# Side-chain changes in a nanobody designed against a molluscan fatty-acid binding protein domain

The target was a molluscan protein containing a cytosolic fatty-acid binding protein domain, and the sequence used may represent only one domain of it. The site lay mostly on β-strands, with a few adjoining loop residues.

Target sequence: MAEKFVGHWKLEKSDNFDEYMKSMGVNVILRKVGNSITNYEEIRVDGDNWEIYITSTFKNQTLKFKLGEEIDETTMDGRKCKSTFTFEDNKLIQIQKGIKSGECDSHMARHIEGDDTLICTFRNIQKDIATVRTFKRYTP

Starting nanobody (VHH): EVQLVESGGGVVQPGGSLRLSCVASRIISSSYSGAWYRQTPGNQRDWLATIYSGRYLFYADSVKGRFTVSRDNAKNTVYLQMNSLRPEDTALYYCRDNDYGYWGQGTLVTVSS

Computed backbone of the complex, before any changes:
Amino acid sequence: MAEKFVGHWKLEKSDNFDEYMKSMGVNVILRKVGNSITNYEEIRVDGDNWEIYITSTFKNQTLKFKLGEEIDETTMDGRKCKSTFTFEDNKLIQIQKGIKSGECDSHMARHIEGDDTLICTFRNIQKDIATVRTFKRYTP
Amino acid sequence: EVQLVESGGGVVQPGGSLRLSCVASRIISSSYSGAWYRQTPGNQRDWLATIYSGRYLFYADSVKGRFTVSRDNAKNTVYLQMNSLRPEDTALYYCRDNDYGYWGQGTLVTVSS
Repeated sequence: MAEKFVGHWKLEKSDNFDEYMKSMGVNVILRKVGNSITNYEEIRVDGDNWEIYITSTFKNQTLKFKLGEEIDETTMDGRKCKSTFTFEDNKLIQIQKGIKSGECDSHMARHIEGDDTLICTFRNIQKDIATVRTFKRYTP
Repeated sequence: EVQLVESGGGVVQPGGSLRLSCVASRIISSSYSGAWYRQTPGNQRDWLATIYSGRYLFYADSVKGRFTVSRDNAKNTVYLQMNSLRPEDTALYYCRDNDYGYWGQGTLVTVSS
């Protein structure tokens, strides 16, 4: 159910995030930042229209999208991408395509476990390297 | 437990075509994803093609334009249509479920005159 995604989420742990970022071409300085900061996500849902507010001590990012419609995205590490979001089998799926020659693409899945856990699985499509990031629901 | 079974390999002449199938014992991924790899002796498996959500298609440069990945959700089957085959396409071909990482046993493709 998409409504289970609504709310505030705090990053609890990341598995293999450094290797995922390295596979996507993120430089060592930005990887050290990404590995050391805490992220928060606020998710809002209105039918097919979603908003994800990502905040951290490094940078903030806002993703506003309609399911099925491609948007332009600049990642936290500065890569320009084309992204399309769909909702499939109770998962929010993002296909993130690199624009520059030689850049890899990512399949990103978000799903809810129980009522309080948001699991984010990001996978480099070409190199088959994935990270799992676990968020817990919290009340701000 | 899930089993992946590849079929459709064989011997063909250069320029020929084959269609590989990968059948899963149950639906492996809720997003209906699948991937194909190939391996020659002494080398690591090379990624060839991936399909996500039944419609997002990705190909390695070496096979783009010659190979097509597709999925039949009703049959729980992922296909690799291989056209304009070349001797360098000779390899053991594997399917994989990208969500859980299962591999099939492989099906051999030999392209020779």

Numbering is sequential along each chain and follows no antibody scheme. All structures and binding outcomes were computed, and none was measured.

In the starting model, the binder's CDR2 residues T50, Y52, Y56 and F58 lay across a patch formed by target I95, K97, D105, H107 and I125, while S53 hydrogen-bonded to target E88. In CDR3, R96 formed a salt bridge with target D128, and N98 made a backbone hydrogen bond with target R123. Framework W47 rested on target Q126.

Every change below was made in the binder. Each design was built on and compared with the reference, the best design up to that point, which was initially the starting nanobody.

## Design 1: S31N and S53R

In the presence of S31N and S53R, predicted binding appeared diminished, and both were discarded. S31 in CDR1 had grazed target E88, D89 and H107, and S53 in CDR2 had bonded to E88. Arginine might suit such an acidic edge, but the variant had no reliable pose, so either larger side chain may have fitted poorly.

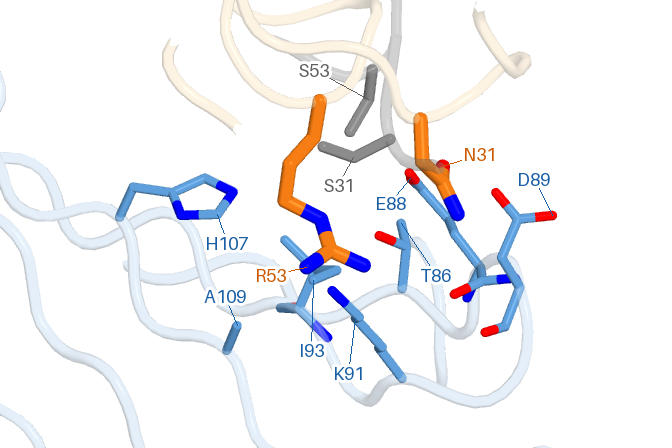
S31N and S53R laid onto the reference pose near target E88, D89 and H107, with old side chains gray, new ones orange and target residues blue. Dashes in these pictures mark polar contacts in a single prediction; the description keeps to bonds found in a majority of the models.

## Design 2: Y32G and Y52I

Predicted binding strength for the Y32G, Y52I variant was far higher than for the reference. Position 32 in CDR1 had no stable target contact as either residue. In CDR2, I52 packed against target I95, H107 and I125, as tyrosine had. Elsewhere, binder S31 settled on target D89, R55 formed a salt bridge with target E88, and R96 packed against target D128. A compact hydrophobic side chain or a more flexible CDR1 may have allowed closer seating. This design became the reference.

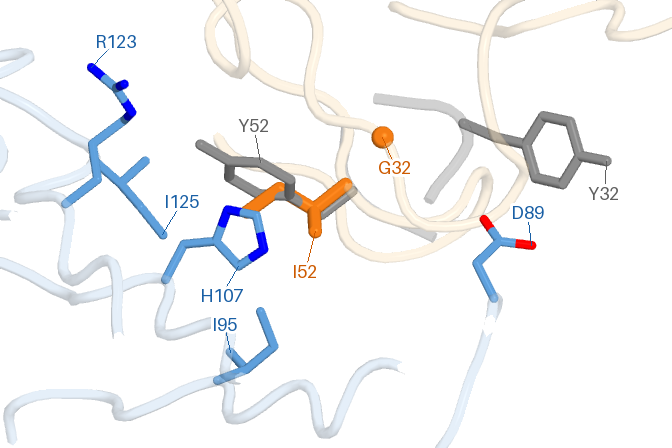
Y52I and Y32G with target D89, I95, H107 and I125.

## Design 3: S53G and N98D

Relative to the reference, S53G and N98D made the predicted interaction much weaker, and neither was kept. S53 in CDR2 had only brushed target E88 and I93, while N98 in CDR3 had packed on target R123 and made a backbone hydrogen bond with it. Aspartate could in principle complement that arginine, but no dependable complex emerged to show whether it did.

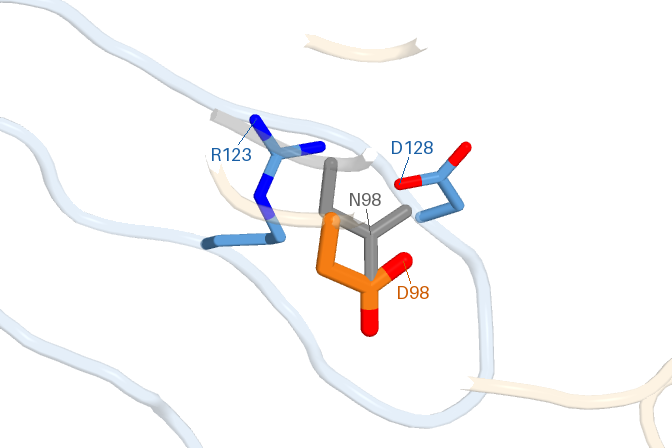
N98D beside target R123 and D128.

## Design 4: S31R, S53Y and F58L

The sequence containing S31R, S53Y and F58L was predicted to bind far more loosely and was set aside. S31 in CDR1 had hydrogen-bonded to target D89 and packed on I93. In CDR2, S53 had skimmed target E88 and I93, and F58 had covered K97, D105 and I125. The pose became uncertain, perhaps because bulky residues crowded the serine positions or leucine covered less surface than the ring.

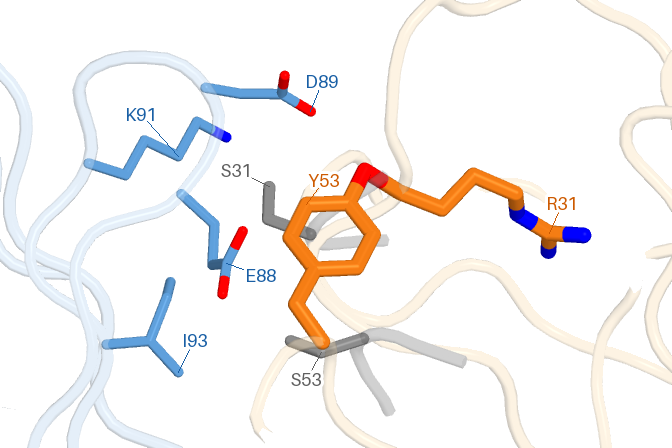
S31R and S53Y near target E88, D89 and I93.

## Design 5: S30L, R96N and D99S

The combination of S30L, R96N and D99S sharply lowered predicted affinity and was dropped. S30 in CDR1 had hydrogen-bonded to target D89. In CDR3, R96 had paired with target D128 despite the nearby positive charge of R123, and D99 had scarcely reached target H107. No trustworthy pose remained. Leucine cannot form side-chain hydrogen bonds and asparagine cannot form a salt bridge, so either loss may have contributed.

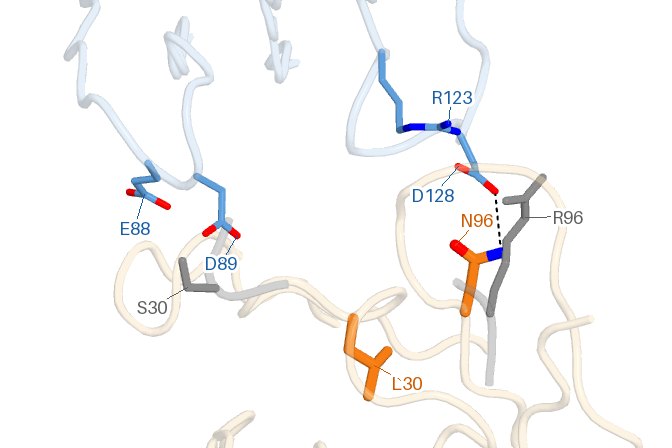
R96N and S30L with target E88, D89, R123 and D128.

## Design 6: S29D, S30R and F58I

When S29D, S30R and F58I were introduced, the prediction was a severe impairment of binding, and the reference stood. Both CDR1 serines had hydrogen-bonded to target D89, and F58 in CDR2 had lain on target K97, D105 and I125. The variant could not be placed with confidence. Repulsion between binder D29 and target D89 was one plausible cause, and loss of the flat ring another.

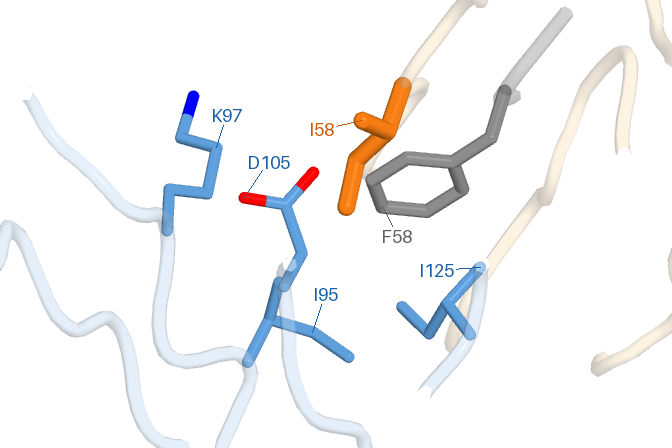
F58I among target I95, K97, D105 and I125.

## Design 7: G34M, Y56F and G101L

With G34M, Y56F and G101L present, predicted binding appeared enhanced. Position 34 in CDR1 made no lasting target contact before or after, and L101 in CDR3 only just reached target R123. In CDR2, F56 kept the tyrosine's packing on target I95 and added T84, and F58 also gained I95. Binder R96 and N98 lost their packing on target D128 and R123, respectively, but kept their polar bonds. Removing the hydroxyl may have let the rings cover I95 better, although Y56F was not tested alone. All three changes entered the reference.

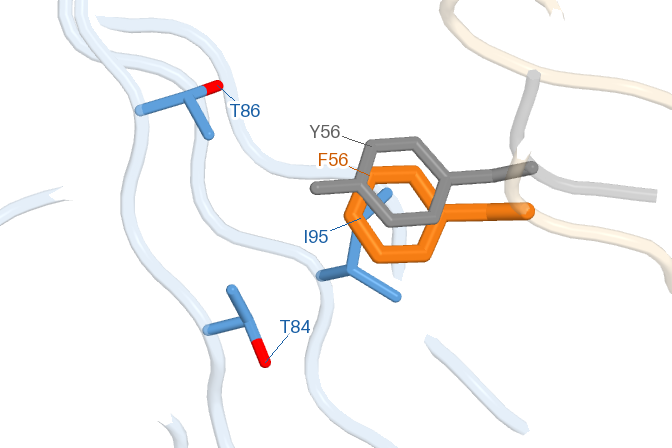
Y56F beside target T84, T86 and I95.

## Design 8: S30R, S53G and N98D

Binding for the S30R, S53G, N98D variant was predicted to be weaker than for the reference, and it was not adopted. In CDR3, D98 traded a backbone hydrogen bond with target R123 for packing and a salt bridge, and binder S33 also bonded to R123. However, R30 in CDR1 lost the serine's faint contact with target E88 and D89, G53 in CDR2 lost the bond to E88, and binder S31 lost a bond to D89. Loosening this acidic edge apparently outweighed the new charge pair.

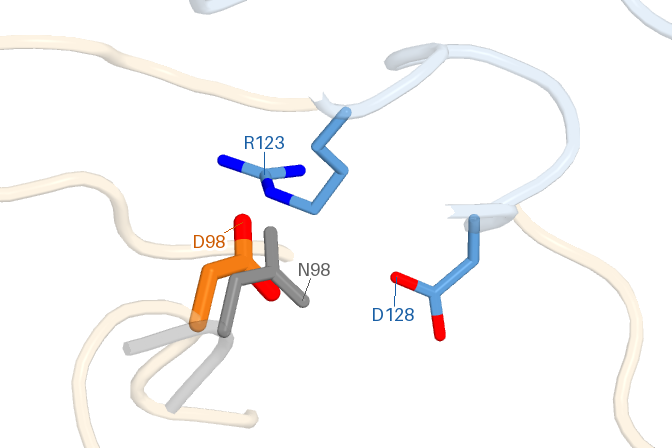
N98D next to target R123 and D128.

## Design 9: S30Y, F58Y and R96N

Compared with the reference, S30Y, F58Y and R96N greatly weakened the modelled interaction and were rejected. S30 in CDR1 had been marginal to target E88 and D89, whereas F58 in CDR2 had spanned target I95, K97, D105 and I125, and R96 in CDR3 had paired with target D128. With no reliable pose, the latter two changes were the likelier causes by inference only.

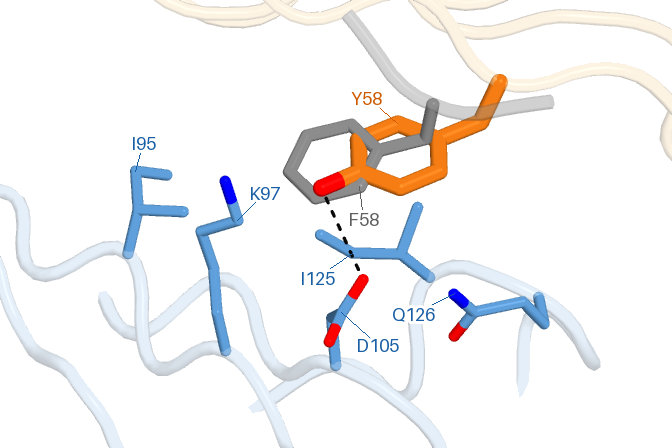
F58Y with target I95, K97, D105 and I125.

## Design 10: S29Y, T50I and S53T

The sequence carrying S29Y, T50I and S53T bound more loosely in the prediction and was not retained. Y29 in CDR1 packed on target D89, which serine had only grazed, and binder S30 gained a bond to target E88. In CDR2, I50 kept only a trace of threonine's contact with target I125, T53 packed on target E88 and I93 without serine's hydrogen bond, and F58 left target I95. Added bulk may have displaced CDR2 slightly.

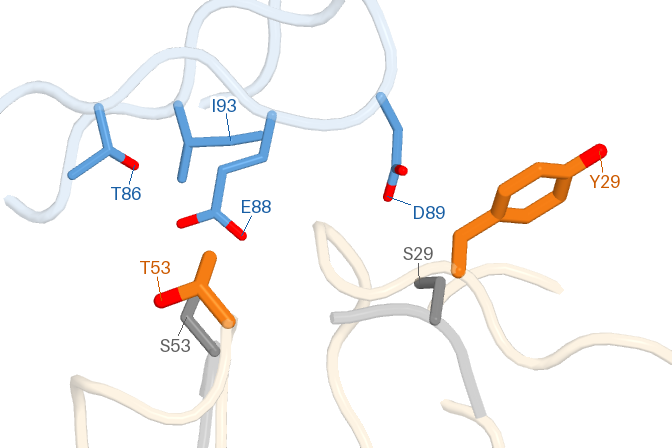
S53T and S29Y near target E88, D89 and I93.

## Design 11: S29D, T50V and N98L

Together, S29D, T50V and N98L brought a large fall in computed affinity, leaving the reference unchanged. S29 in CDR1 had sat at the fringe of target D89, T50 in CDR2 on target I125, and N98 in CDR3 against target R123. No credible pose was found. An acid beside D89 or the loss of polar groups at 50 and 98 could have been responsible.

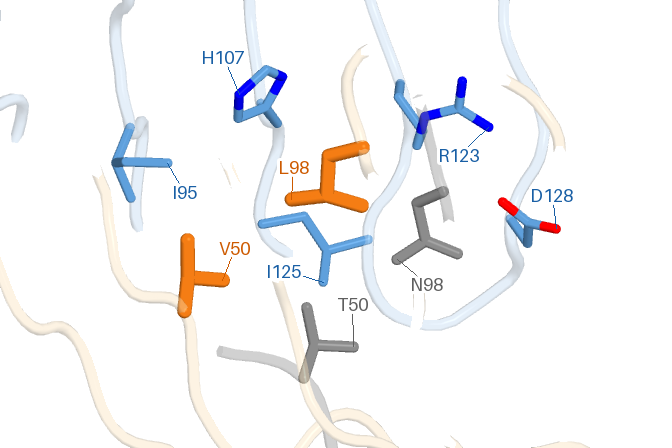
N98L and T50V with target H107, R123 and I125.

## Design 12: S29L, F56D and N98W

Introducing S29L, F56D and N98W gave a verdict of greatly impaired predicted binding, and none was carried forward. S29 in CDR1 had been peripheral to target D89, F56 in CDR2 had covered target T84 and I95, and N98 in CDR3 had made its backbone bond with target R123. The pose was unresolved. Aspartate was a poor chemical match for I95, and tryptophan may have crowded R123.

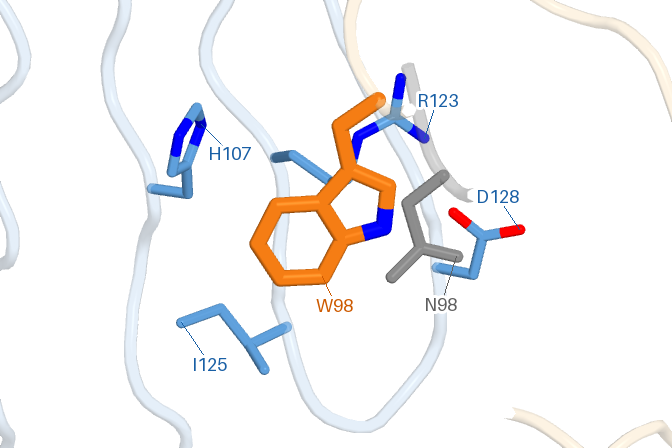
N98W near target H107, R123, I125 and D128.

## Design 13: S30N, S33E and I52T

In the presence of S30N, S33E and I52T, modelled binding appeared greatly diminished, and the design was discarded. In CDR1, N30 stayed as marginal to target E88 and D89 as serine had been, while E33 packed on the previously grazed target H107 and formed a salt bridge with R123. In CDR2, T52 kept target I95 and H107 but lost I125, and F56 gained target K97. The contacts did not explain so large a decline, although burying polar groups beside H107 may have been costly.

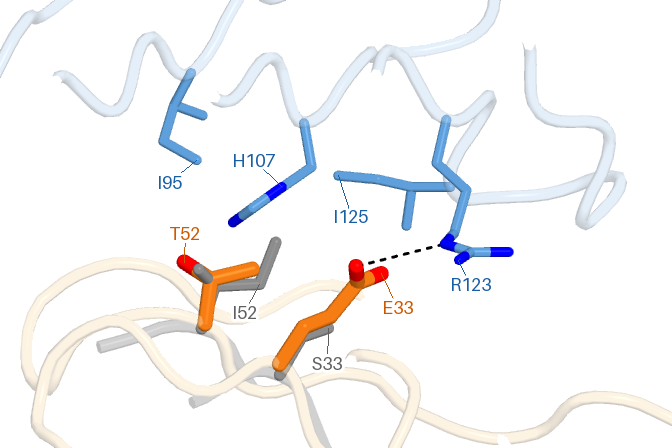
I52T and S33E with target I95, H107, R123 and I125.

## Design 14: F58L and R96T

Predicted binding strength for the F58L, R96T variant fell far below that of the reference, which was retained. The changes removed both the CDR2 ring lying on target I95, K97, D105 and I125 and the CDR3 charge paired with target D128. No well-defined complex remained, so their separate costs could not be assigned.

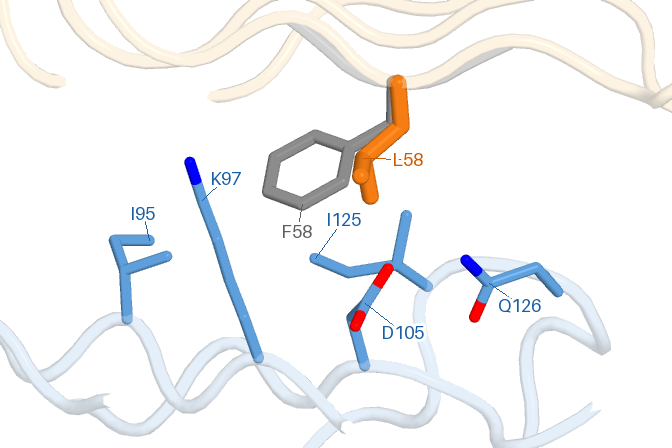
F58L laid onto the reference pose among target I95, K97, D105 and I125.

## Design 15: S30R, S33G and N98D

Relative to the reference, S30R, S33G and N98D made the predicted interaction stronger. In CDR1, R30 replaced a glancing contact with a backbone hydrogen bond to target D89, and G33, like serine, only brushed target H107. D98 in CDR3 kept the backbone bond with target R123. Binder S31 gained a backbone bond with target H107, framework Y37 bonded to target D128, and W47 reached target I125 as I52 left it.

Design 8 had shared this design's parent, S30R and N98D, so the opposite outcomes traced to keeping S53, introducing G33, or both. Glycine may have let CDR1 lie closer to the target. This design became the reference.

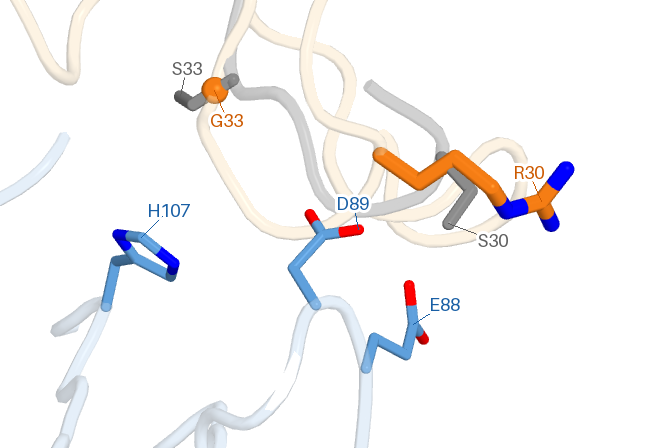
S30R and S33G near target E88, D89 and H107.

## Design 16: S53L, F56L and F58Y

The sequence containing S53L, F56L and F58Y, all in CDR2, was expected to bind much more loosely and was set aside. Leucine could not reproduce the bond from S53 to target E88, and both rings that had shared target I95 were altered. Without a dependable pose, no single change could be blamed.

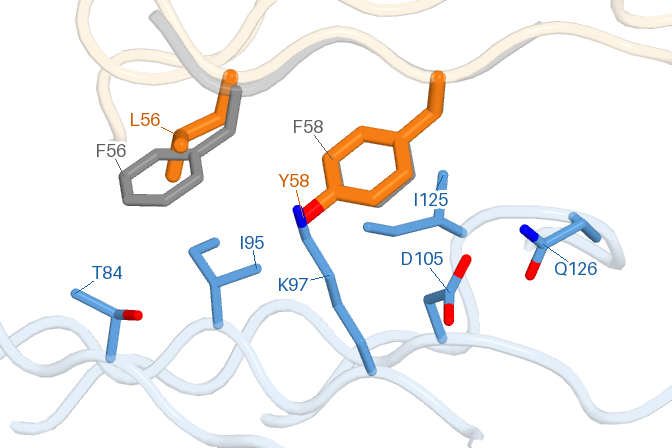
F58Y and F56L laid onto the reference pose near target T84, I95, K97 and I125.

## Design 17: F56Y and F58Y

The pair F56Y and F58Y markedly reduced predicted affinity and was not kept. Each added a hydroxyl to a CDR2 ring, with F56 having lain on target T84 and I95, and F58 on target I95, K97, D105 and I125. The pose again became uncertain. Earlier references had accommodated Y56, which pointed to F58Y as the likelier cause, though in a different sequence background.

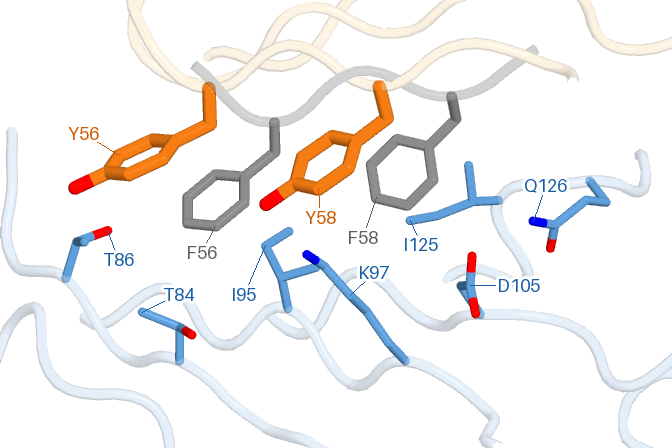
F58Y and F56Y with target T84, I95, K97, D105 and I125.

## The resulting nanobody

Design 15 was the best overall, with a confidently modelled interface and far stronger predicted binding than the start. It carried S30R, Y32G, S33G, G34M, Y52I, Y56F, N98D and G101L.

Final sequence: EVQLVESGGGVVQPGGSLRLSCVASRIISRSGGMAWYRQTPGNQRDWLATIISGRFLFYADSVKGRFTVSRDNAKNTVYLQMNSLRPEDTALYYCRDDDYLYWGQGTLVTVSS

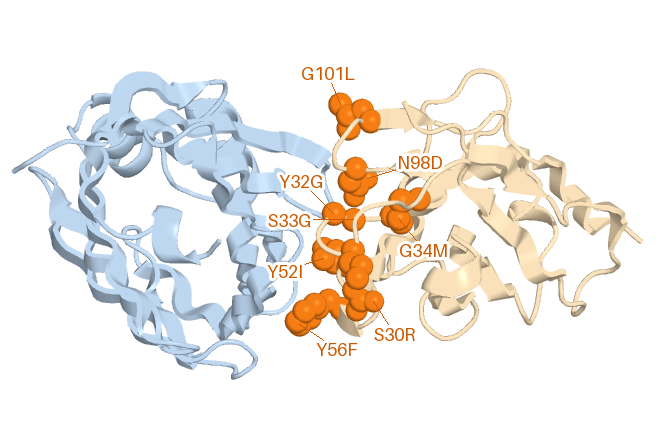
The whole final complex, with the target pale blue, the binder pale orange and side chains differing from the start shown as orange spheres.

## What the predictions favored

The predictions favored a largely hydrophobic CDR2 face over target I95, H107 and I125, with isoleucine at binder position 52 and phenylalanines at 56 and 58, supported by T50 and framework W47. Every design replacing F58, even with tyrosine, lost its reliable pose.

Around this patch they favored specific polar partners. Small serines at binder positions 31 and 53 bonded to target D89 and E88, respectively, and every design replacing either fared worse. Binder R96 and Y37 engaged target D128, and D99 paired with target K91. Binder R30 and D98 made backbone bonds with target D89 and R123, so their charges were not shown to be necessary. Glycines at 32 and 33 each accompanied a predicted gain.

The predictions disfavored replacing F58 or R96, enlarging the residues at 31, 50 or 53, and placing an acid at 29 or 56 or a bulky hydrophobe at 98. New salt bridges to target R123 did not by themselves ensure better predicted binding. Because changes were always made in groups, these preferences remain inferences from combinations.